A small binder for the STAS domain-containing protein of Streptomyces faces a mixed surface: helices and loops that display leucines and valines among polar and charged groups. It must shield the nonpolar side chains from water while leaving each polar group either solvated or paired.

Target sequence: MDVSSEKQPQDSPGPGQDADSRACVQYAVGDAWVVVAQGEVDMTTIAPLADALNQAAASHPTVVLDASSLTFADSTFLNLLLHVHKATCLRIAAPTHQLMRLFQLTAVDTVLDVRATLAAATRP

Starting minibinder, 87 residues: SLKYSKKDIEFELELFKGNSPTFDLPLKKPPSEEAIKKFVEKRKRKAYEFLLDSVRIKGKPGKKVIVKVSAKPENGILRVHFSKEIN

The predicted pose of the binder on its target:
């Protein structure tokens, strides 16, 4: 839905992930807008996620980042999250063990709203 | 608020492959000097825990990694910087 410029025609249901192969999976759960981070995120791969999160933050009062499939992240990712945190209500769902340790190392967990599960992050 | 830092421990941050080892954490209130010192010390300890749990140090016997952490409050943010030194 939020792949192109139109946020209404979510009826372009195509396979979802094969469109441009750079698009992030996104969907609604109640009032929460979920953006999925997957794989390794660093300075060379962050652009699609950054675009998705910034657009979501501009359009939705509650954004949930599903971090359950994220296998690597660095300071570029952390700074993106801090930026989005200022723009909307951001929740981080289901970070991996390694990501949680990075959050604790940098104290980002004292700023961001981290939830152990996606269900907890999408609850009103 | 200075001078105790000329020989700070530096630390290799493998997860910081980019050029941004600095974070701007939002603050609600200016922290005291004691709070900043405790914050920095805690970050140093956690950095060692993070590194020791990493396989990225394989094959580097005999080298020591020194971590440096600094934190400076500025107009509503705490600017935190990590760096490393190998000796």

All structures and binding effects here come from computation, not measurement. Each mutant carries substitutions in the binder and is compared with the reference, the best design so far.

## Mutant 1

With K to Y at position 17 and D to Y at position 53, predicted binding is far inferior to that of the starting reference. Binder K17 pairs with target D42 and touches F72, while binder D53 pairs with target R101. The mutant has no reliable pose. Losing these salt bridges may be responsible, but the two effects cannot be separated.

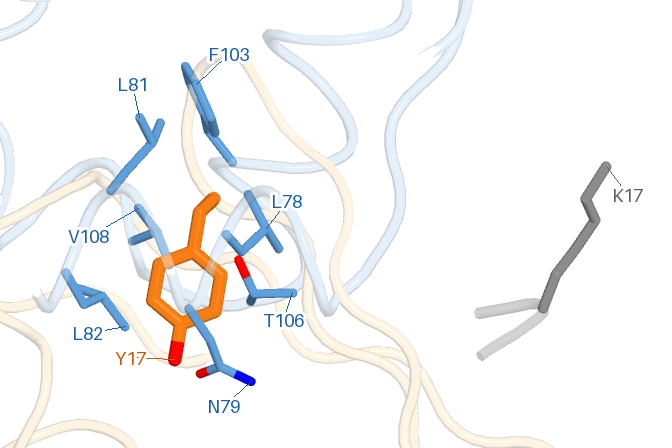
K to Y at position 17, overlaid on the reference pose (old side chain gray, new orange), with target residues including L78, N79 and L82 in blue. Only one of the repeated predictions is pictured each time, with dashes for its possible hydrogen bonds; the text follows the consensus of the predictions, so the two can differ.

## Mutant 2

Carrying F to G at position 23, the binder is expected to attach far less firmly. This strand phenylalanine rests against target S75, L78, N79 and T106. Glycine yields no dependable complex, probably because it empties that space and loosens the strand.

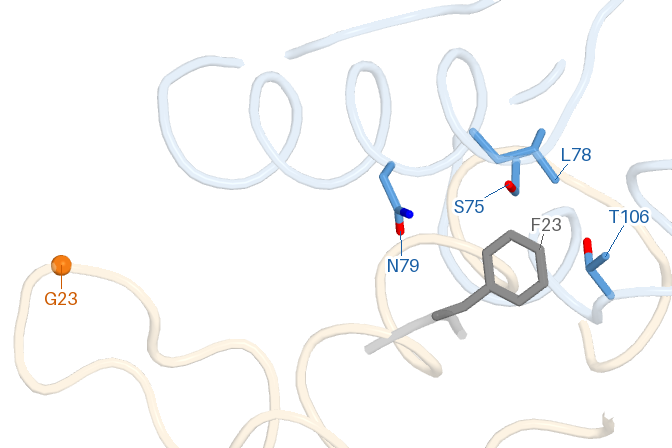
F to G at position 23, overlaid on the reference pose, with target S75, L78, N79 and T106.

## Mutant 3

F to I at position 23 is predicted to be favorable for binding. Isoleucine still meets target S75, L78 and T106. Binder D24 gains a backbone hydrogen bond to target N79, although binder L25 loses target V111. A branched side chain may suit the strand while keeping the patch covered. This mutant becomes the reference.

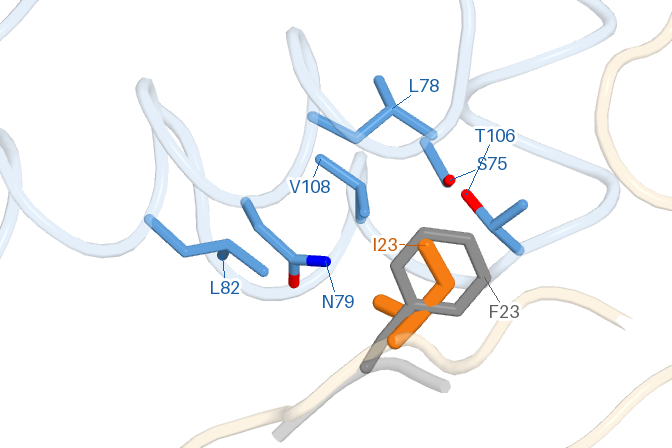
F to I at position 23, with target S75, L78, N79 and T106.

## Mutant 4

Modeling suggests that E to Y at position 12 with L to R at position 13 greatly loosens binding. Neither original residue touches the target steadily, and the mutant cannot be placed with confidence, so contacts do not explain the loss.

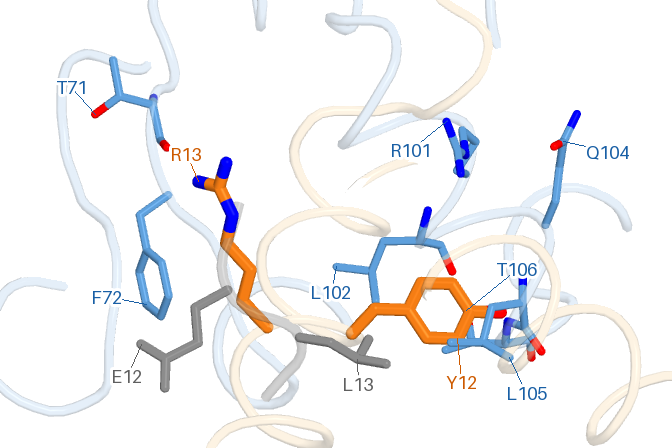
E to Y at position 12 and L to R at position 13, overlaid on the reference pose, with target F72, R101 and L102.

## Mutant 5

Predicted affinity after F to V at position 39 is sharply reduced. The phenylalanine, in the binder's second helix, lies against target A107. With valine no clear binding mode emerges, perhaps because it is too short to span the gap.

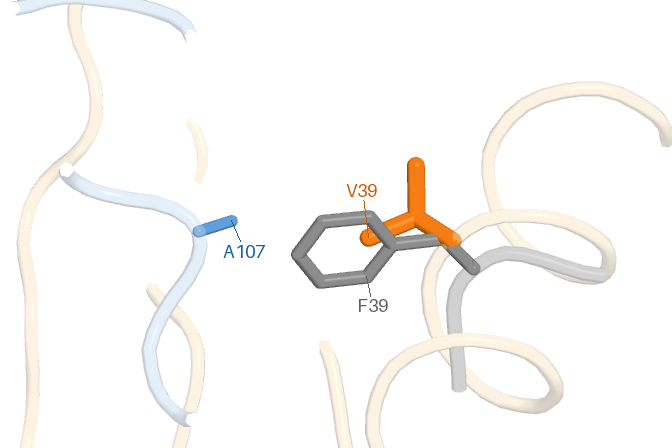
F to V at position 39, with target A107.

## Mutant 6

With D to E at position 24, computed binding is indistinguishable from the reference. Both residues hydrogen bond to target N79 through the backbone, which plausibly makes side chain length unimportant. The reference keeps aspartate.

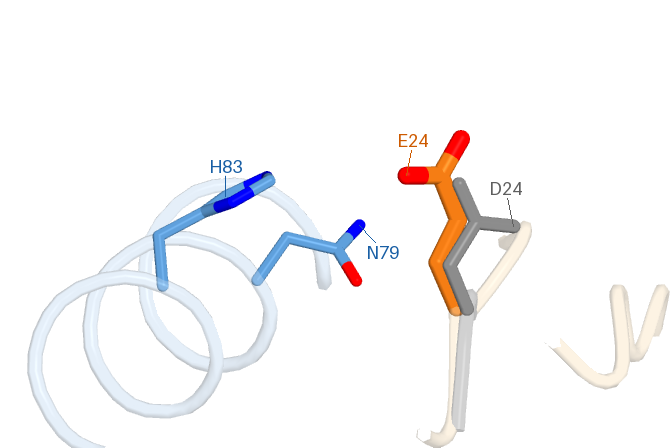
D to E at position 24, with target N79 and H83.

## Mutant 7

Carrying L to A at position 25, the binder is expected to hold far less firmly. This strand leucine covers target L82 and V108. Alanine leaves the pose uncertain, presumably because a methyl group cannot fill that nonpolar space.

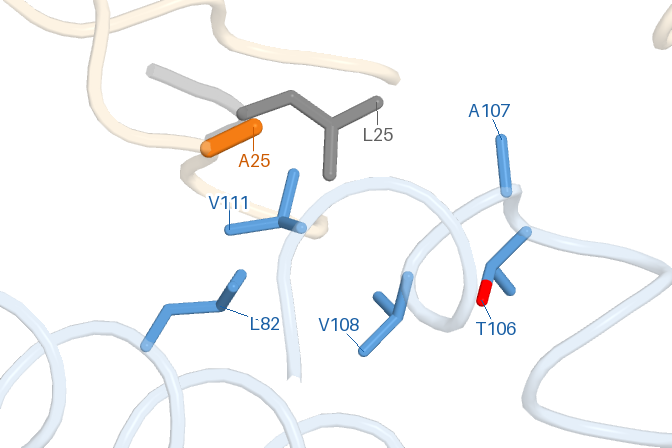
L to A at position 25, with target L82, V108 and V111.

## Mutant 8

T to N at position 22 with P to I at position 26 is predicted to be strongly unfavorable. Binder T22 makes a backbone hydrogen bond to target N79, and binder P26 touches target V111. No trustworthy complex remains. Either substitution could alter the strand's shape.

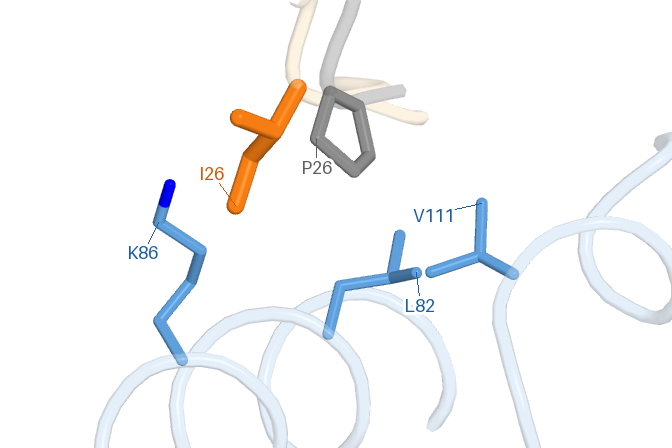
P to I at position 26, with target L82, K86 and V111.

## Mutant 9

The modeled complex suggests that K to D at position 6 leaves binding essentially unchanged. Neither side chain steadily engages the target from the first helix, which may explain why charge reversal is tolerated. Elsewhere, binder F16 gains target L105 and binder F11 loses target T71. The reference stands.

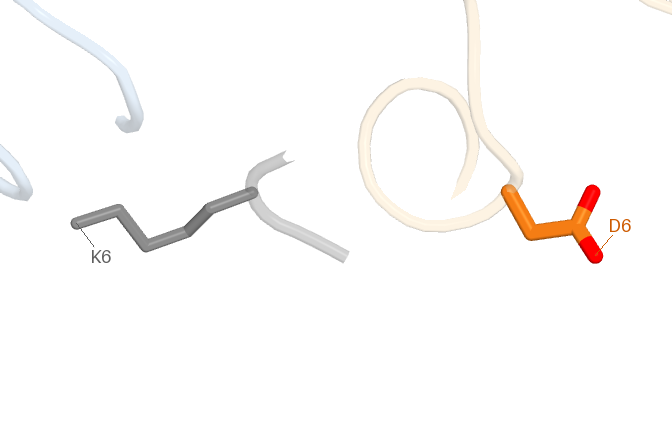
K to D at position 6, with the old binder overlaid on the new pose and no target residue close enough to draw.

## Mutant 10

Computed affinity after L to V at position 25 is greatly reduced. Leucine's contacts with target L82 and V108 give way to an unresolved pose. Since valine and alanine are both nonpolar, the position appears to need leucine's reach as well.

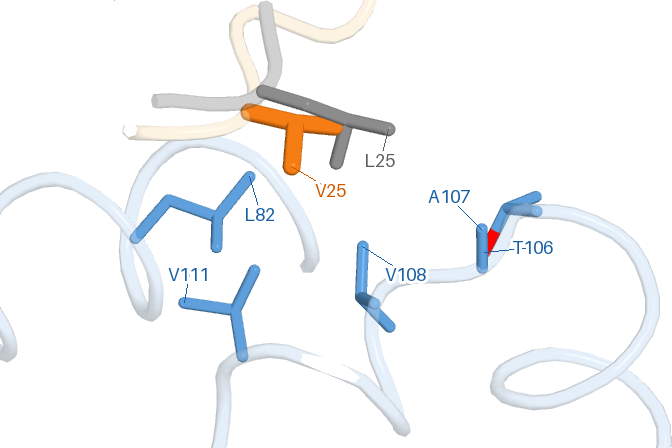
L to V at position 25, with target L82, V108 and V111.

## Mutant 11

With F to H at position 11, predicted binding is comparable to the reference. From the first helix, phenylalanine touches target T71, F72, A73 and Q98, whereas histidine retains only F72. New contacts, binder Y4 with target H97 and binder F16 with target L105, may compensate. Histidine is not carried forward.

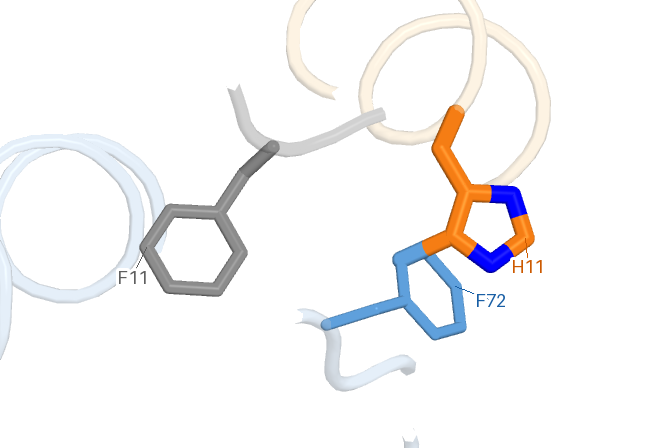
F to H at position 11, with the old binder overlaid on the new pose, beside target F72.

## Mutant 12

Carrying E to W at position 12 and I to N at position 23, the binder is expected to attach far more weakly. Binder E12 has no steady partner, but binder I23 covers target S75, L78 and T106. The mutant docks unconvincingly. Polar asparagine may suit that patch poorly, though tryptophan could also contribute.

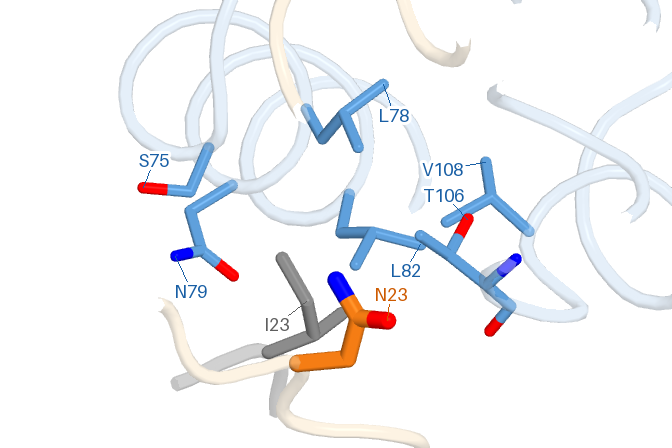
I to N at position 23, overlaid on the reference pose, with target S75, L78 and T106.

## Mutant 13

F to Y at both positions 11 and 50 is predicted to be neutral. Binder Y11 adds contacts with target L99 and L102 and a hydrogen bond to the target A73 backbone. Binder Y50 keeps target R101 and L105. The cost of stripping water from the hydroxyls may cancel the gains. Both phenylalanines stay.

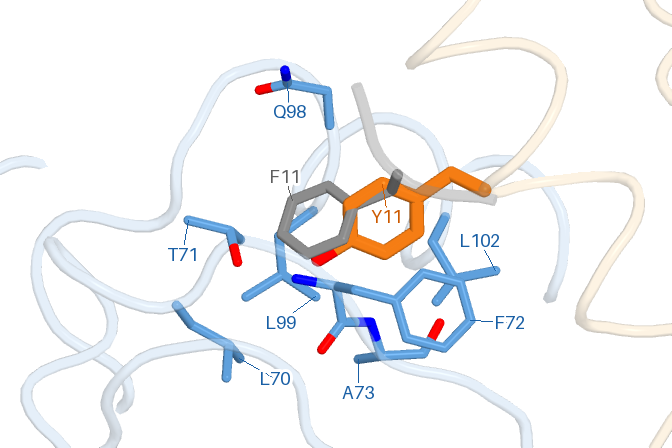
F to Y at position 11, with target F72, A73, L99 and L102.

## Mutant 14

Modeling suggests that F to I at position 39 with D to A at position 53 loosens binding severely. The original residues supply packing against target A107 and a salt bridge to target R101, and the mutant has no settled pose. The result echoes valine at position 39, but the lost charge may also matter.

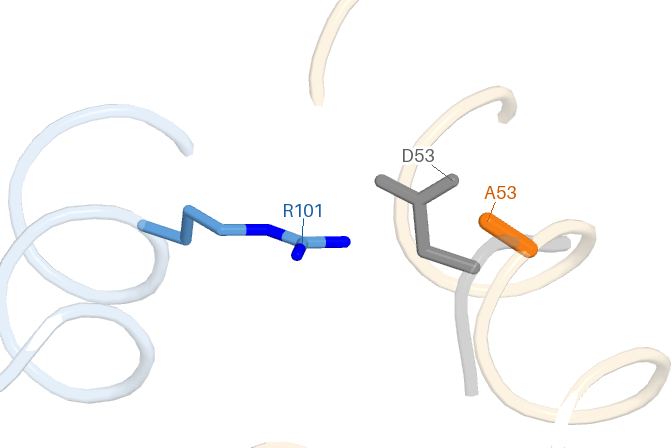
D to A at position 53, overlaid on the reference pose, with target R101.

## Mutant 15

Predicted affinity after E to N at position 14 and P to F at position 21 is greatly improved. In the first helix, binder E14 only grazes target D74, whereas asparagine meets target F72 and hydrogen bonds to the A73 backbone. On the strand, binder P21 brushes target S75, whereas phenylalanine lies against both S75 and T106.

Binder R43 loses target T106 and binder F50 loses target R101, but the new pairing and burial apparently outweigh this. Neither substitution can be credited alone, and both enter the reference.

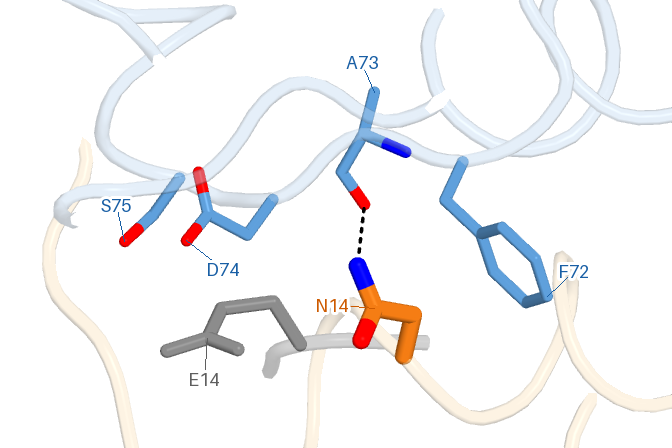
E to N at position 14, with target F72, A73, D74 and S75.

## Mutant 16

With K to E at position 7 and F to Y at position 21, computed binding is inferior to the reference. Binder K7 has no steady partner, and glutamate only skims target Q98. Tyrosine retains target S75 and T106. The contacts offer no clear cause, although burying a hydroxyl could be costly.

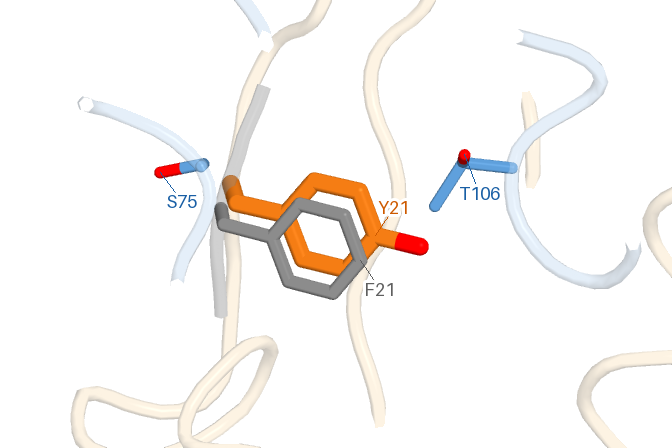
F to Y at position 21, with target S75 and T106.

## Mutant 17

Carrying F to Q at position 82, the binder is expected to attach much less firmly. This phenylalanine, on the third strand, makes only glancing contact with target L105 and T106, yet glutamine leaves the complex ill defined. The ring may instead support the binder's own fold.

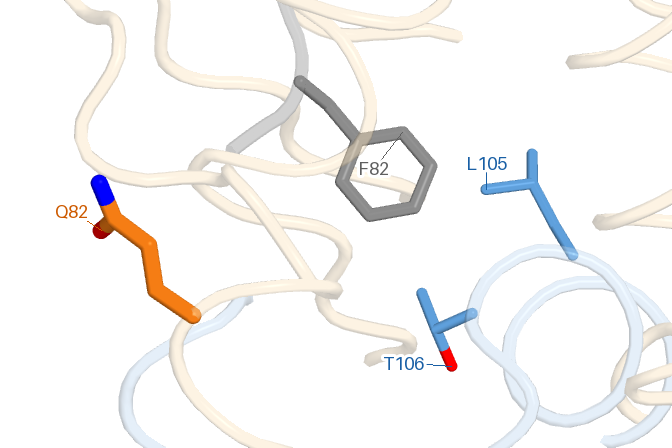
F to Q at position 82, overlaid on the reference pose, with target L105 and T106.

## Mutant 18

E to L at position 12 is predicted to be favorable for binding. Glutamate scarcely reaches target Q98, R101 and L102, whereas leucine settles against them, plausibly burying their nonpolar portions. Binder P26 also gains target L82, while binder F11 loses target A73. This mutant becomes the reference.

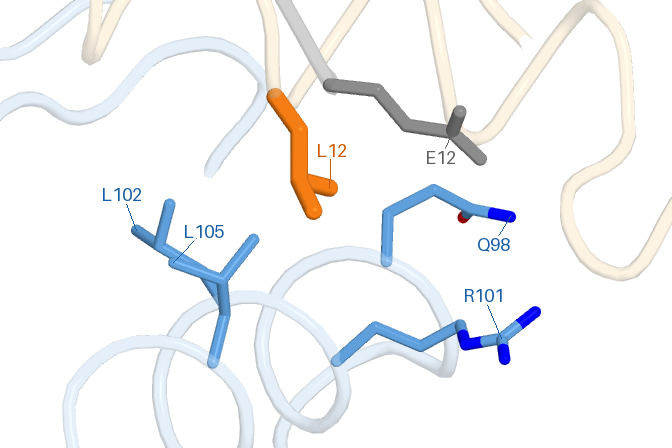
E to L at position 12, with target Q98, R101, L102 and L105.

## What the target asks of a binder

Mutant 18 is the best design overall, with a confidently modeled interface and predicted binding far better than the start. It carries E to L at position 12, E to N at position 14, P to F at position 21 and F to I at position 23.

Final sequence: SLKYSKKDIEFLLNLFKGNSFTIDLPLKKPPSEEAIKKFVEKRKRKAYEFLLDSVRIKGKPGKKVIVKVSAKPENGILRVHFSKEIN

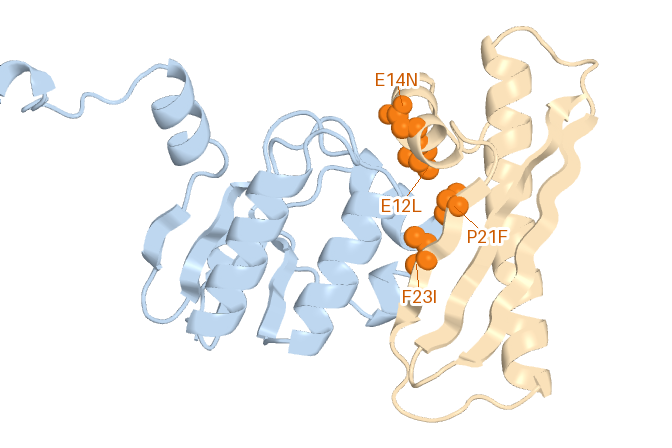
The final complex, with the target pale blue, the binder pale orange and side chains that differ from the start as orange spheres.

The predictions favor a binder strand whose backbone bonds to target N79 at positions 22 and 24, flanked by nonpolar side chains. Binder F21 covers target S75 and T106, binder I23 covers target L78 and T106, and binder L25 and P26 share target L82. In the first helix, they favor an aromatic ring at position 11 and asparagine at position 14 beside target F72, with leucines at positions 12 and 15 against target L102. From the second helix, binder F39 meets target A107, binder F50 meets target L105, and binder R43 bonds to the target backbone at Q104 and L105.

The predictions argue against glycine at position 23, smaller side chains at positions 25 and 39, and glutamine at position 82. Less certainly, because they come from paired substitutions, they disfavor asparagine at position 23, tyrosine at position 21, and replacing binder L13, K17, T22, P26 or D53. Positions 6, 11, 24 and 50 tolerate the substitutions tried, and added contacts alone do not guarantee better predicted binding.